The target is a thioredoxin family protein from Gammaproteobacteria, possibly one domain of a longer chain. Its sequence is: MQAMTIGFNSEYAEEAPSLEEIEGLKGPVLLEFGAPWCGHCQAARDAIEDTMKSNADMAHIKVFDGKGKRLGRQFGVKLWPTLILLQDGQEVKRIVRFTSKVEVRELLAYCSVLSKP

The binder was an antibody Fv, numbered here sequentially along each chain, which began as: VH: DVQLQESGPSLVKPSQTLSLTCSVTGDVDGLFFWSWIRKFPGNRLEYMGFVDSADDTSYNPSLKSRISITRDTSKNQYYLDLNSVTTEDTATYYCANIDTHYWGQGTLVTVSA VL: DIVLTQSPATLSVTPGNSVSLSCRASQSVSSYLHWYQQKSHESPRLLIKYASTLESGIPSRFSGSGSGTDFTLSINSVETEDFGMYFCQQMYTMPLTFGGGTKLEIK

Structure prediction before any mutation:
């Protein structure tokens, strides 16, 4: 899937997956909206990267947002960065404009609660 | 289908504050960064700064002691204040949402005694 | 600040001929480089986003290429409506910066 990596994703994709493609995903996926020039996004980069080192098997989708960007509109993104935990293609929890890796780790901890069969 | 329109004085005296308004019409959903850009005589463009949807600002360091960008969401307007202007501030001023590439028509402001 | 250097400053061309405009960045901007056209008495108009993606409604005679520090805007078979100023602009990091422009004029 374009815009997706396993482990930390370092590049924003111009073309995002469709909502249908997102809803078809299995397991935990981290969905990130922002832009490289956004100061809050830059400030959050190290926290995301550090947390993803401990979650190196997790898929990470990273896309631009804004007017005309359908996926961001469909998820109701209002602030950058927005970081959304998906489980089986459904939003579990989101955080916005976070400043610490504790916030990112707490977000990802929802994976352990939801991964039971 | 977003339209931006600058308004304000066309002439400002040196040492005064240049104050401009940008009026925004249309669907603003997805427009997060409300910017000012200016074009000097000789076609040099300078990004001045923005105010965002949470009222945080980011200013070009070349201007940061003189610039203030604010907004009033109830009026769909945002504003530029540039303090202590000199003749070197003579330029065409644009309001813009630069991340989505919407620009106003521009307004020429002349700084002259 | 990332400095964008555009060359040439002025480019004289006979309509029907093809041209290339250069933009060089003082450090890598990845592919986060846009091209604008600005005609007299008009606002800038986006032509190319992210180095090579043609904006909707822009004629296919415009194309962009490059990444990192060296970027090119190409106009195949220049038309009389293409004369004006062309600016590159980086959106990699703040402050956002513009190139000095290339004036495209009739020969």
């Amino acid at each position: 899937m374009q815009a997706m990596t396993i482990g930390f994703n370092s590049e924003y994709a111009e073309e995002a997956p469709s909502l249908e493609e997102i809803e078809g995903l299995k397991g935990p996926v981290l969905l990130e909206f922002g832009a490289p020039w956004c100061g809050h996004c830059q400030a959050a980069r190290d926290a995301i990267e550090d947390t993803m080192k401990s979650n190196a098997d997790m898929a990470h989708i990273k896309v631009f947002d804004g007017k005309g960007k359908r996926l961001g509109r469909q998820f109701g993104v209002k602030l950058w960065p927005t970081l959304i935990l998906l489980q089986d293609g459904q939003e579990v929890k989101r955080i916005v404009r976070f400043t610490s890796k504790v916030e990112v780790r707490e977000l990802l901890a929802y994976c352990s609660v939801l991964s039971k069969p | 289908d977003v339209q931006l329109q600058e308004s304000g004085p066309s002439l400002v005296k040196p040492s005064q504050t240049l104050s401009l308004t940008c009026s925004v019409t249309g669907d603003v959903d997805g427009l997060f960064f409300w910017s000012w850009i200016r074009k000097f005589p000789g076609n040099r463009l300078e990004y001045m700064g923005f105010v965002d949807s949470a009222d945080d600002t980011s200013y070009n360091p070349s201007l940061k002691s003189r610039i203030s960008i604010t907004r009033d969401t109830s009026k769909n307007q945002y504003y530029l204040d540039l303090n202590s202007v000199t003749t070197e501030d003579t330029a065409t001023y644009y309001c813009a949402n630069i991340d989505t590439h919407y620009w106003g028509q521009g307004t020429l402001v002349t700084v002259s005694a | 600040d990332i400095v964008l250097t555009q060359s040439p400053a002025t480019l004289s061309v006979t309509p029907g001929n093809s041209v290339s405009l250069s933009c060089r960045a003082s450090q890598s901007v990845s592919s986060y480089l846009h091209w604008y056209q600005q005609k007299s008495h008009e606002s800038p108009r986006l032509l190319i986003k992210y180095a090579s993606t043609l904006e909707s409604g822009i004629p296919s005679r415009f194309s962009g290429s490059g990444s990192g520090t060296d970027f090119t805007l190409s106009i195949n078979s220049v038309e009389t409506e293409d004369f004006g100023m062309y600016f590159c602009q980086q959106m990699y990091t703040m402050p956002l910066t513009f190139g000095g422009g290339t004036k495209l004029e009739i020969k």

The site was mostly loops, with exposed aromatics (Trp37, Phe64, Trp80), a basic stretch (Lys67, Arg73, Lys78, Arg97) facing the heavy chain, and Glu11 and Glu14 facing the light chain. All structures and outcomes here were computed rather than measured, and real binding may differ.

The variant combining heavy-chain F33Y/S58N with light-chain Y92K was predicted to bind better than the starting design. Tyr33, in CDR-H1, packed against the target's Trp37 and Trp80 as the phenylalanine had, while position 58, in CDR-H2, stayed out of steady contact. In CDR-L3, where Tyr92 had only grazed the target, Lys92 made a backbone-to-backbone hydrogen bond with Trp37. The gain could not be assigned to one mutation, and all three entered the working design.

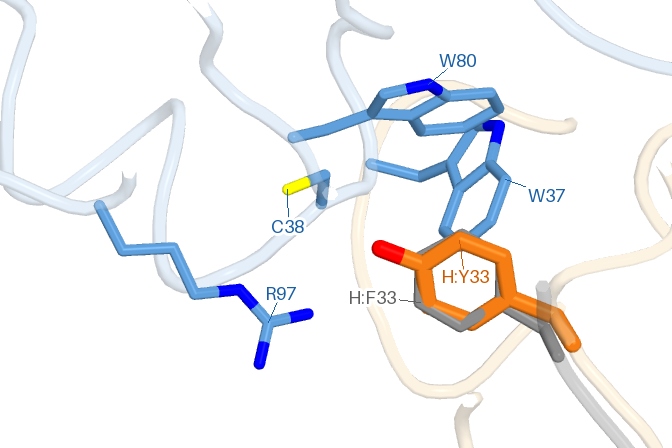
Heavy-chain F33Y beside Trp37, Trp80 and Arg97, with the old side chain gray, the new one orange and target residues blue. The close-ups each come from a single predicted structure, whose polar contacts are dashed; the discussion ignores those that don't recur across predictions.

Against the working design, heavy-chain F32L lost heavily on predicted affinity. Phe32, in CDR-H1, had rested on the target's Arg73, Lys78 and Trp80, and with leucine the complex could not be modelled confidently. A flat ring probably covers the tryptophan and those long basic side chains better than a smaller, branched group.

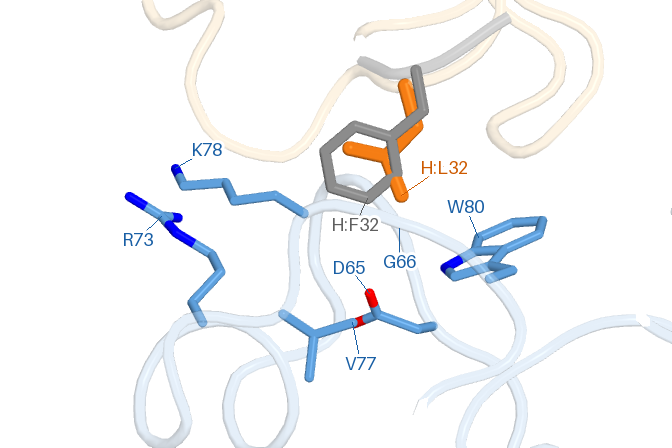
Heavy-chain F32L near the target's Arg73, Lys78 and Trp80.

Heavy-chain F32Y was classed as strongly affinity-reducing in the prediction, and it too gave no reliable pose. Aromatic character alone was therefore insufficient. The added hydroxyl may have lacked room or a hydrogen-bonding partner among Arg73, Lys78 and Trp80.

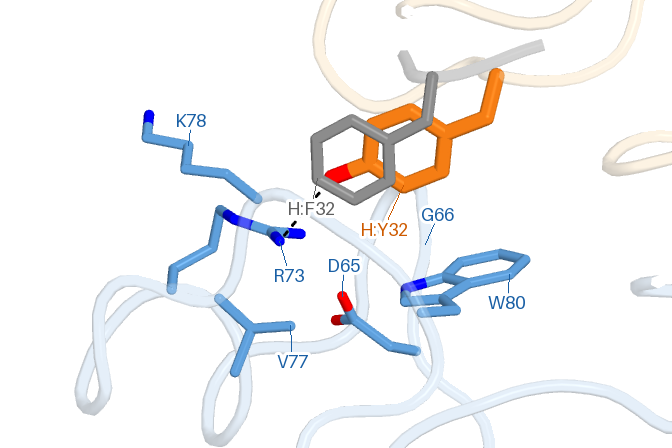
Heavy-chain F32Y near the target's Arg73, Lys78 and Trp80.

The heavy-chain G30K variant was modelled as a far worse binder than the working design. Gly30, in CDR-H1, had hydrogen-bonded to the backbone of the target's Lys67, and the variant had no dependable placement. Such a close approach may need glycine, and lysine also brought positive charge to an already basic surface.

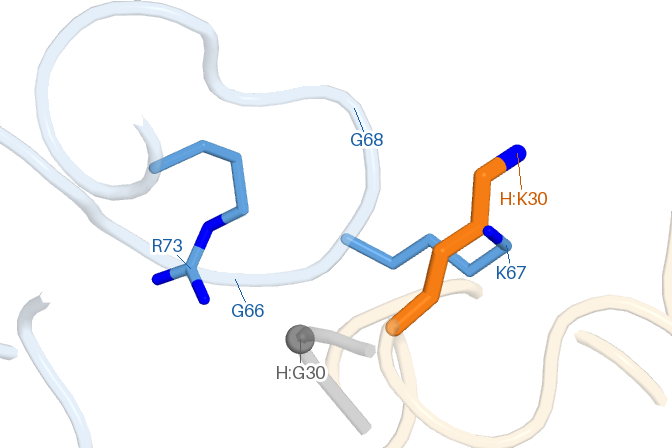
Heavy-chain G30K laid onto the earlier design's pose, near the target's Gly66, Lys67 and Arg73.

Heavy-chain D29I/I98L/D99N fell far behind on computed affinity. Asp29, in CDR-H1, had formed a salt bridge with the target's Arg73, while Ile98 and Asp99, in CDR-H3, lay against Trp37. With no trustworthy pose, I could not separate the loss of two negative charges from the reshaping beside the tryptophan.

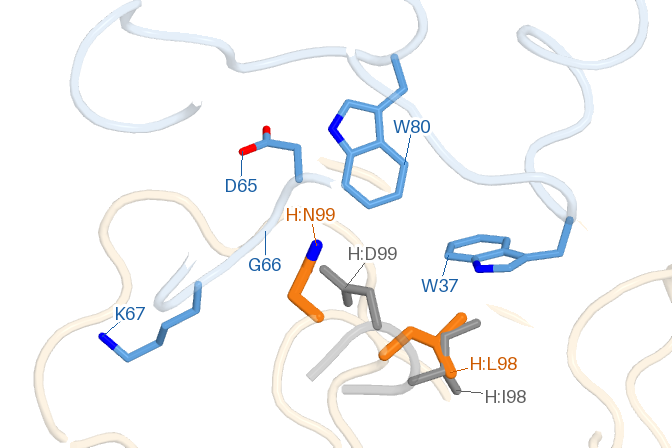
Heavy-chain I98L/D99N laid onto the earlier design's pose, near the target's Trp37, Lys67 and Trp80.

The heavy-chain reversion Y33F was predicted to reduce affinity sharply. Tyr33 had packed on Trp37 and Trp80, and removing just its hydroxyl left the pose uncertain. This suggested that the hydroxyl mattered in this background, although the starting design had docked with phenylalanine and packing alone did not explain the drop.

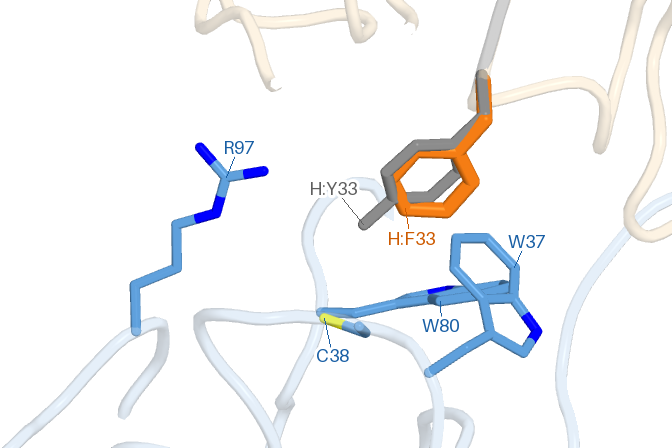
Heavy-chain Y33F near the target's Trp37, Trp80 and Arg97.

Heavy-chain L31V gave a better predicted binder and was carried forward. Valine packed against the target's Lys67 as leucine had, and the salt bridge from heavy-chain Asp29 to Arg73 disappeared. The contacts did not account for the gain, though the shorter, beta-branched side chain may have suited the CDR-H1 conformation.

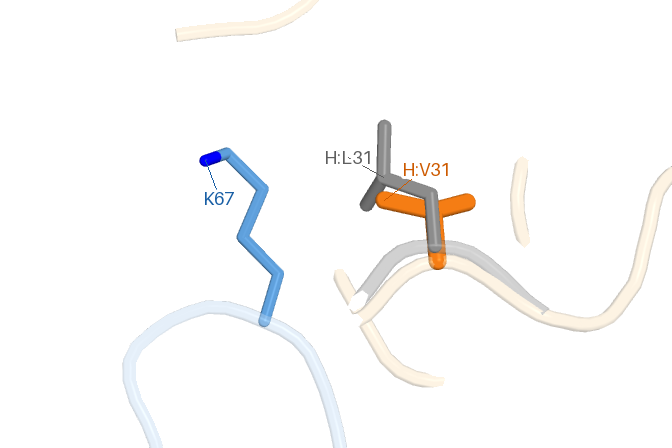
Heavy-chain L31V beside the target's Lys67.

Heavy-chain D29Y/A54S with light-chain Y32L lost badly on modelled affinity and yielded no convincing pose. Asp29 and Ala54 (CDR-H2) had been only marginal contacts in the working design. Light-chain Tyr32, in CDR-L1, had hydrogen-bonded to Glu11 and the backbone of Tyr12 while packing on Pro36 and Phe64. Leucine can supply neither side-chain hydrogen bonds nor a ring, making it the likeliest cause, though it was not tested alone.

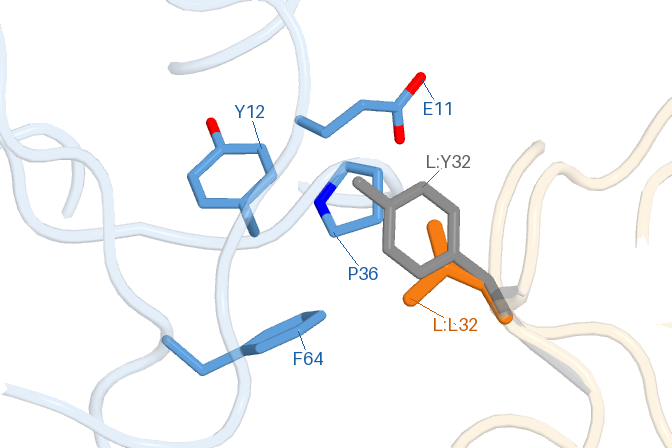
Light-chain Y32L laid onto the earlier design's pose, near the target's Glu11, Tyr12, Pro36 and Phe64.

Heavy-chain F32L, now on the Val31 background, was predicted to be affinity-reducing. This time a pose held, with leucine touching Lys78 and Trp80 just as phenylalanine did. Having the same neighbors was apparently not enough, presumably because the ring offered them a broader surface.

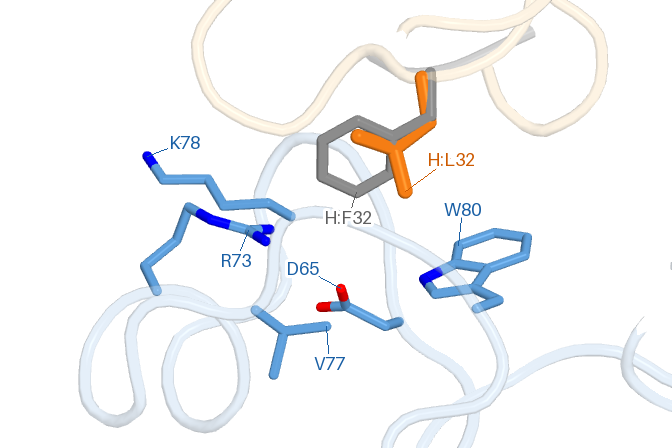
Heavy-chain F32L near the target's Val77, Lys78 and Trp80.

The heavy-chain D27F variant was expected to bind far worse than the working design. Asp27, in CDR-H1, had held the target's Lys67 through both a backbone hydrogen bond and a salt bridge. Phenylalanine kept only the former, and new packing of heavy-chain Asp99 on Trp37 did not compensate. This pointed to the charge pairing as an important contribution.

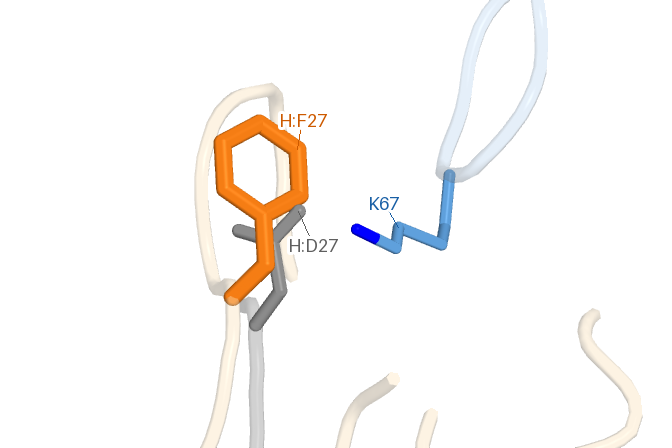
Heavy-chain D27F beside the target's Lys67.

Heavy-chain D29M/F32S with light-chain Y32D trailed by a wide margin on predicted affinity and could not be placed with confidence. Asp29 had contributed little contact, but the other mutations removed one ring from Lys78 and Trp80 and another from Pro36 and Phe64. The new aspartate would also have been near the target's Glu11, inviting repulsion. Any of these could have contributed.

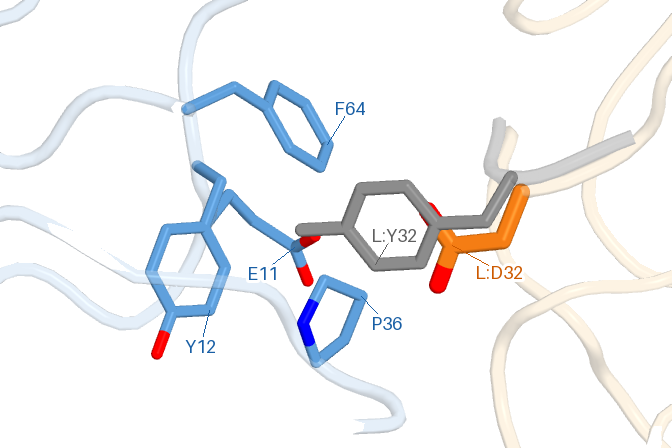
Light-chain Y32D laid onto the earlier design's pose, near the target's Glu11, Tyr12, Pro36 and Phe64.

Light-chain K92P was computed to lower affinity. Proline, which has no backbone NH, packed on Trp37 but lost the backbone hydrogen bond to it. Light-chain Tyr32 also lost both its hydrogen bonds, and heavy-chain Phe50 left Trp37. Heavy-chain Asp29 gained salt bridges to Arg73 and Lys78, and Asp99 met Trp37, but these apparently did not offset the disturbance.

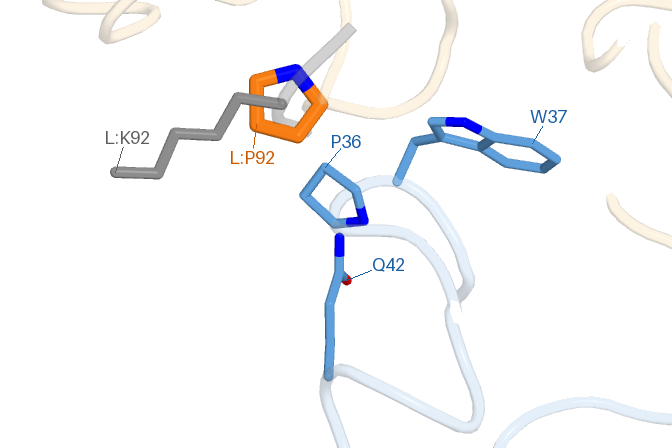
Light-chain K92P near the target's Pro36, Trp37 and Gln42.

Heavy-chain Y33K made a much poorer binder in the model, with no reliable pose. A flexible cation replaced the ring that had packed on Trp37 and Trp80, probably sacrificing that fit while bringing like charge toward the target's Arg97.

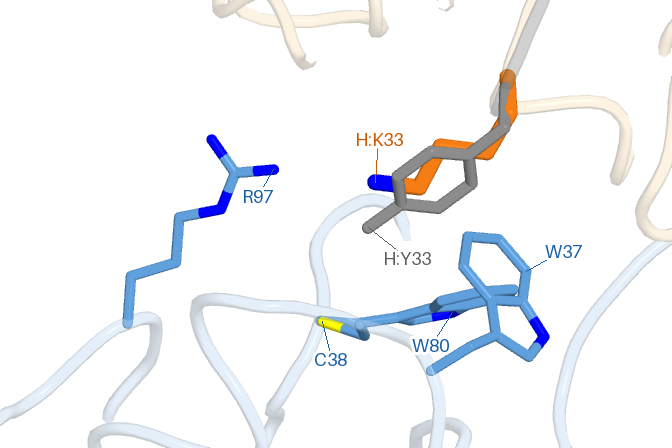
Heavy-chain Y33K near the target's Trp37, Trp80 and Arg97.

Light-chain T93N won on predicted affinity and joined the working design. Thr93, in CDR-L3, had only brushed Trp37 and Gln42, whereas asparagine hydrogen-bonded to Gln42, plausibly because its amide reaches farther than a threonine hydroxyl. The salt bridge from heavy-chain Asp29 to Arg73 also returned.

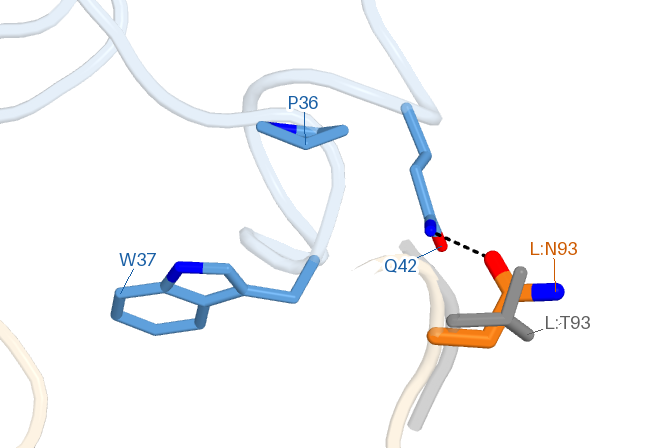
Light-chain T93N near the target's Pro36, Trp37 and Gln42.

Heavy-chain V28I/F32L/S53L was classed as strongly affinity-reducing by the model. Position 28, in CDR-H1, had no steady contact either way, and Leu53, in CDR-H2, only skimmed Lys78 and Leu79, where serine had skimmed Lys78. Leu32 kept Lys78 and Trp80 but lost the phenylalanine's contact with Arg73. That fitted the earlier F32L results, although S53L may have added to the cost.

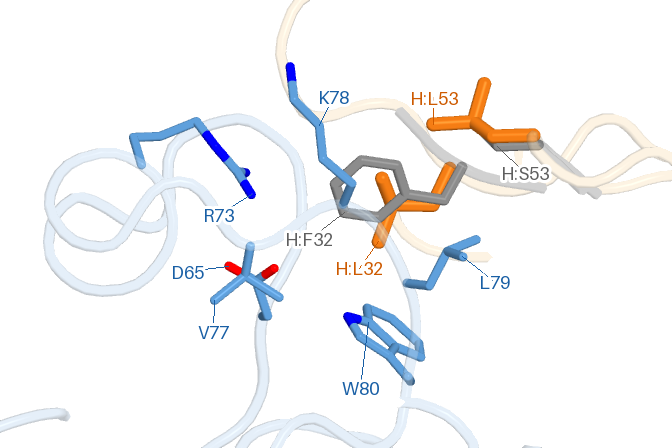
Heavy-chain F32L/S53L near the target's Arg73, Lys78, Leu79 and Trp80.

With heavy-chain V28I alone, predicted binding was about as good as the working design's, and the mutation was not kept. Neither valine nor isoleucine touched the target steadily, so the preceding loss probably came from the other mutations.

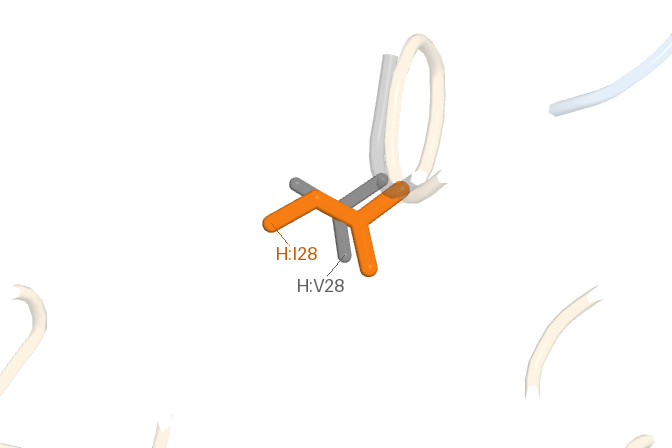
Heavy-chain V28I, with no target residue close enough to be drawn.

The best design carried heavy-chain L31V/F33Y/S58N and light-chain Y92K/T93N: VH: DVQLQESGPSLVKPSQTLSLTCSVTGDVDGVFYWSWIRKFPGNRLEYMGFVDSADDTNYNPSLKSRISITRDTSKNQYYLDLNSVTTEDTATYYCANIDTHYWGQGTLVTVSA VL: DIVLTQSPATLSVTPGNSVSLSCRASQSVSSYLHWYQQKSHESPRLLIKYASTLESGIPSRFSGSGSGTDFTLSINSVETEDFGMYFCQQMKNMPLTFGGGTKLEIK

It was predicted to bind far better than the start, although its modelled interface was only moderately confident. In that model, heavy-chain Tyr33 also hydrogen-bonded to Arg97, offering a possible role for its hydroxyl.

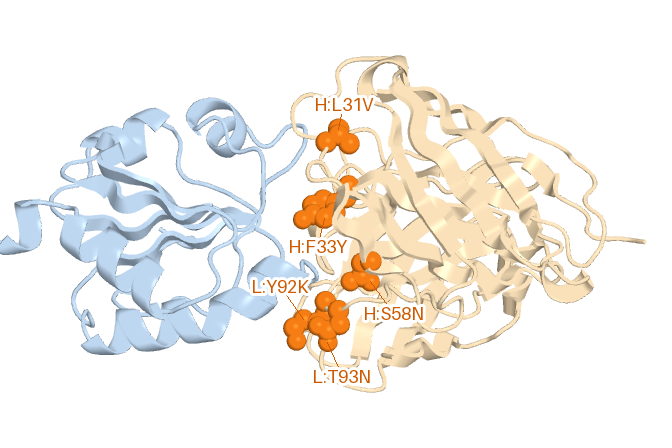
The final complex, with the target pale blue, the binder pale orange and side chains differing from the start as orange spheres.

Overall, the predictions favored a closely fitted CDR-H1 against the target's basic stretch and tryptophans. That meant aspartate at heavy-chain 27 for Lys67, glycine at 30, valine over leucine at 31, phenylalanine at 32 against Lys78 and Trp80, and tyrosine at 33 against Trp37 and Trp80. Heavy-chain Asp52 and Asp56 paired with Arg97 but were never varied, and the Asp29 salt bridges did not track the outcomes.

On the light chain, the predictions favored a residue at 92 able to hydrogen-bond through its backbone to Trp37, asparagine at 93 for Gln42, and probably tyrosine at 32 for Glu11 and Phe64. They disfavored lysine at heavy-chain 30 or 33, losing the charge at heavy-chain 27, proline at light-chain 92, and even conservative replacements of the two CDR-H1 rings.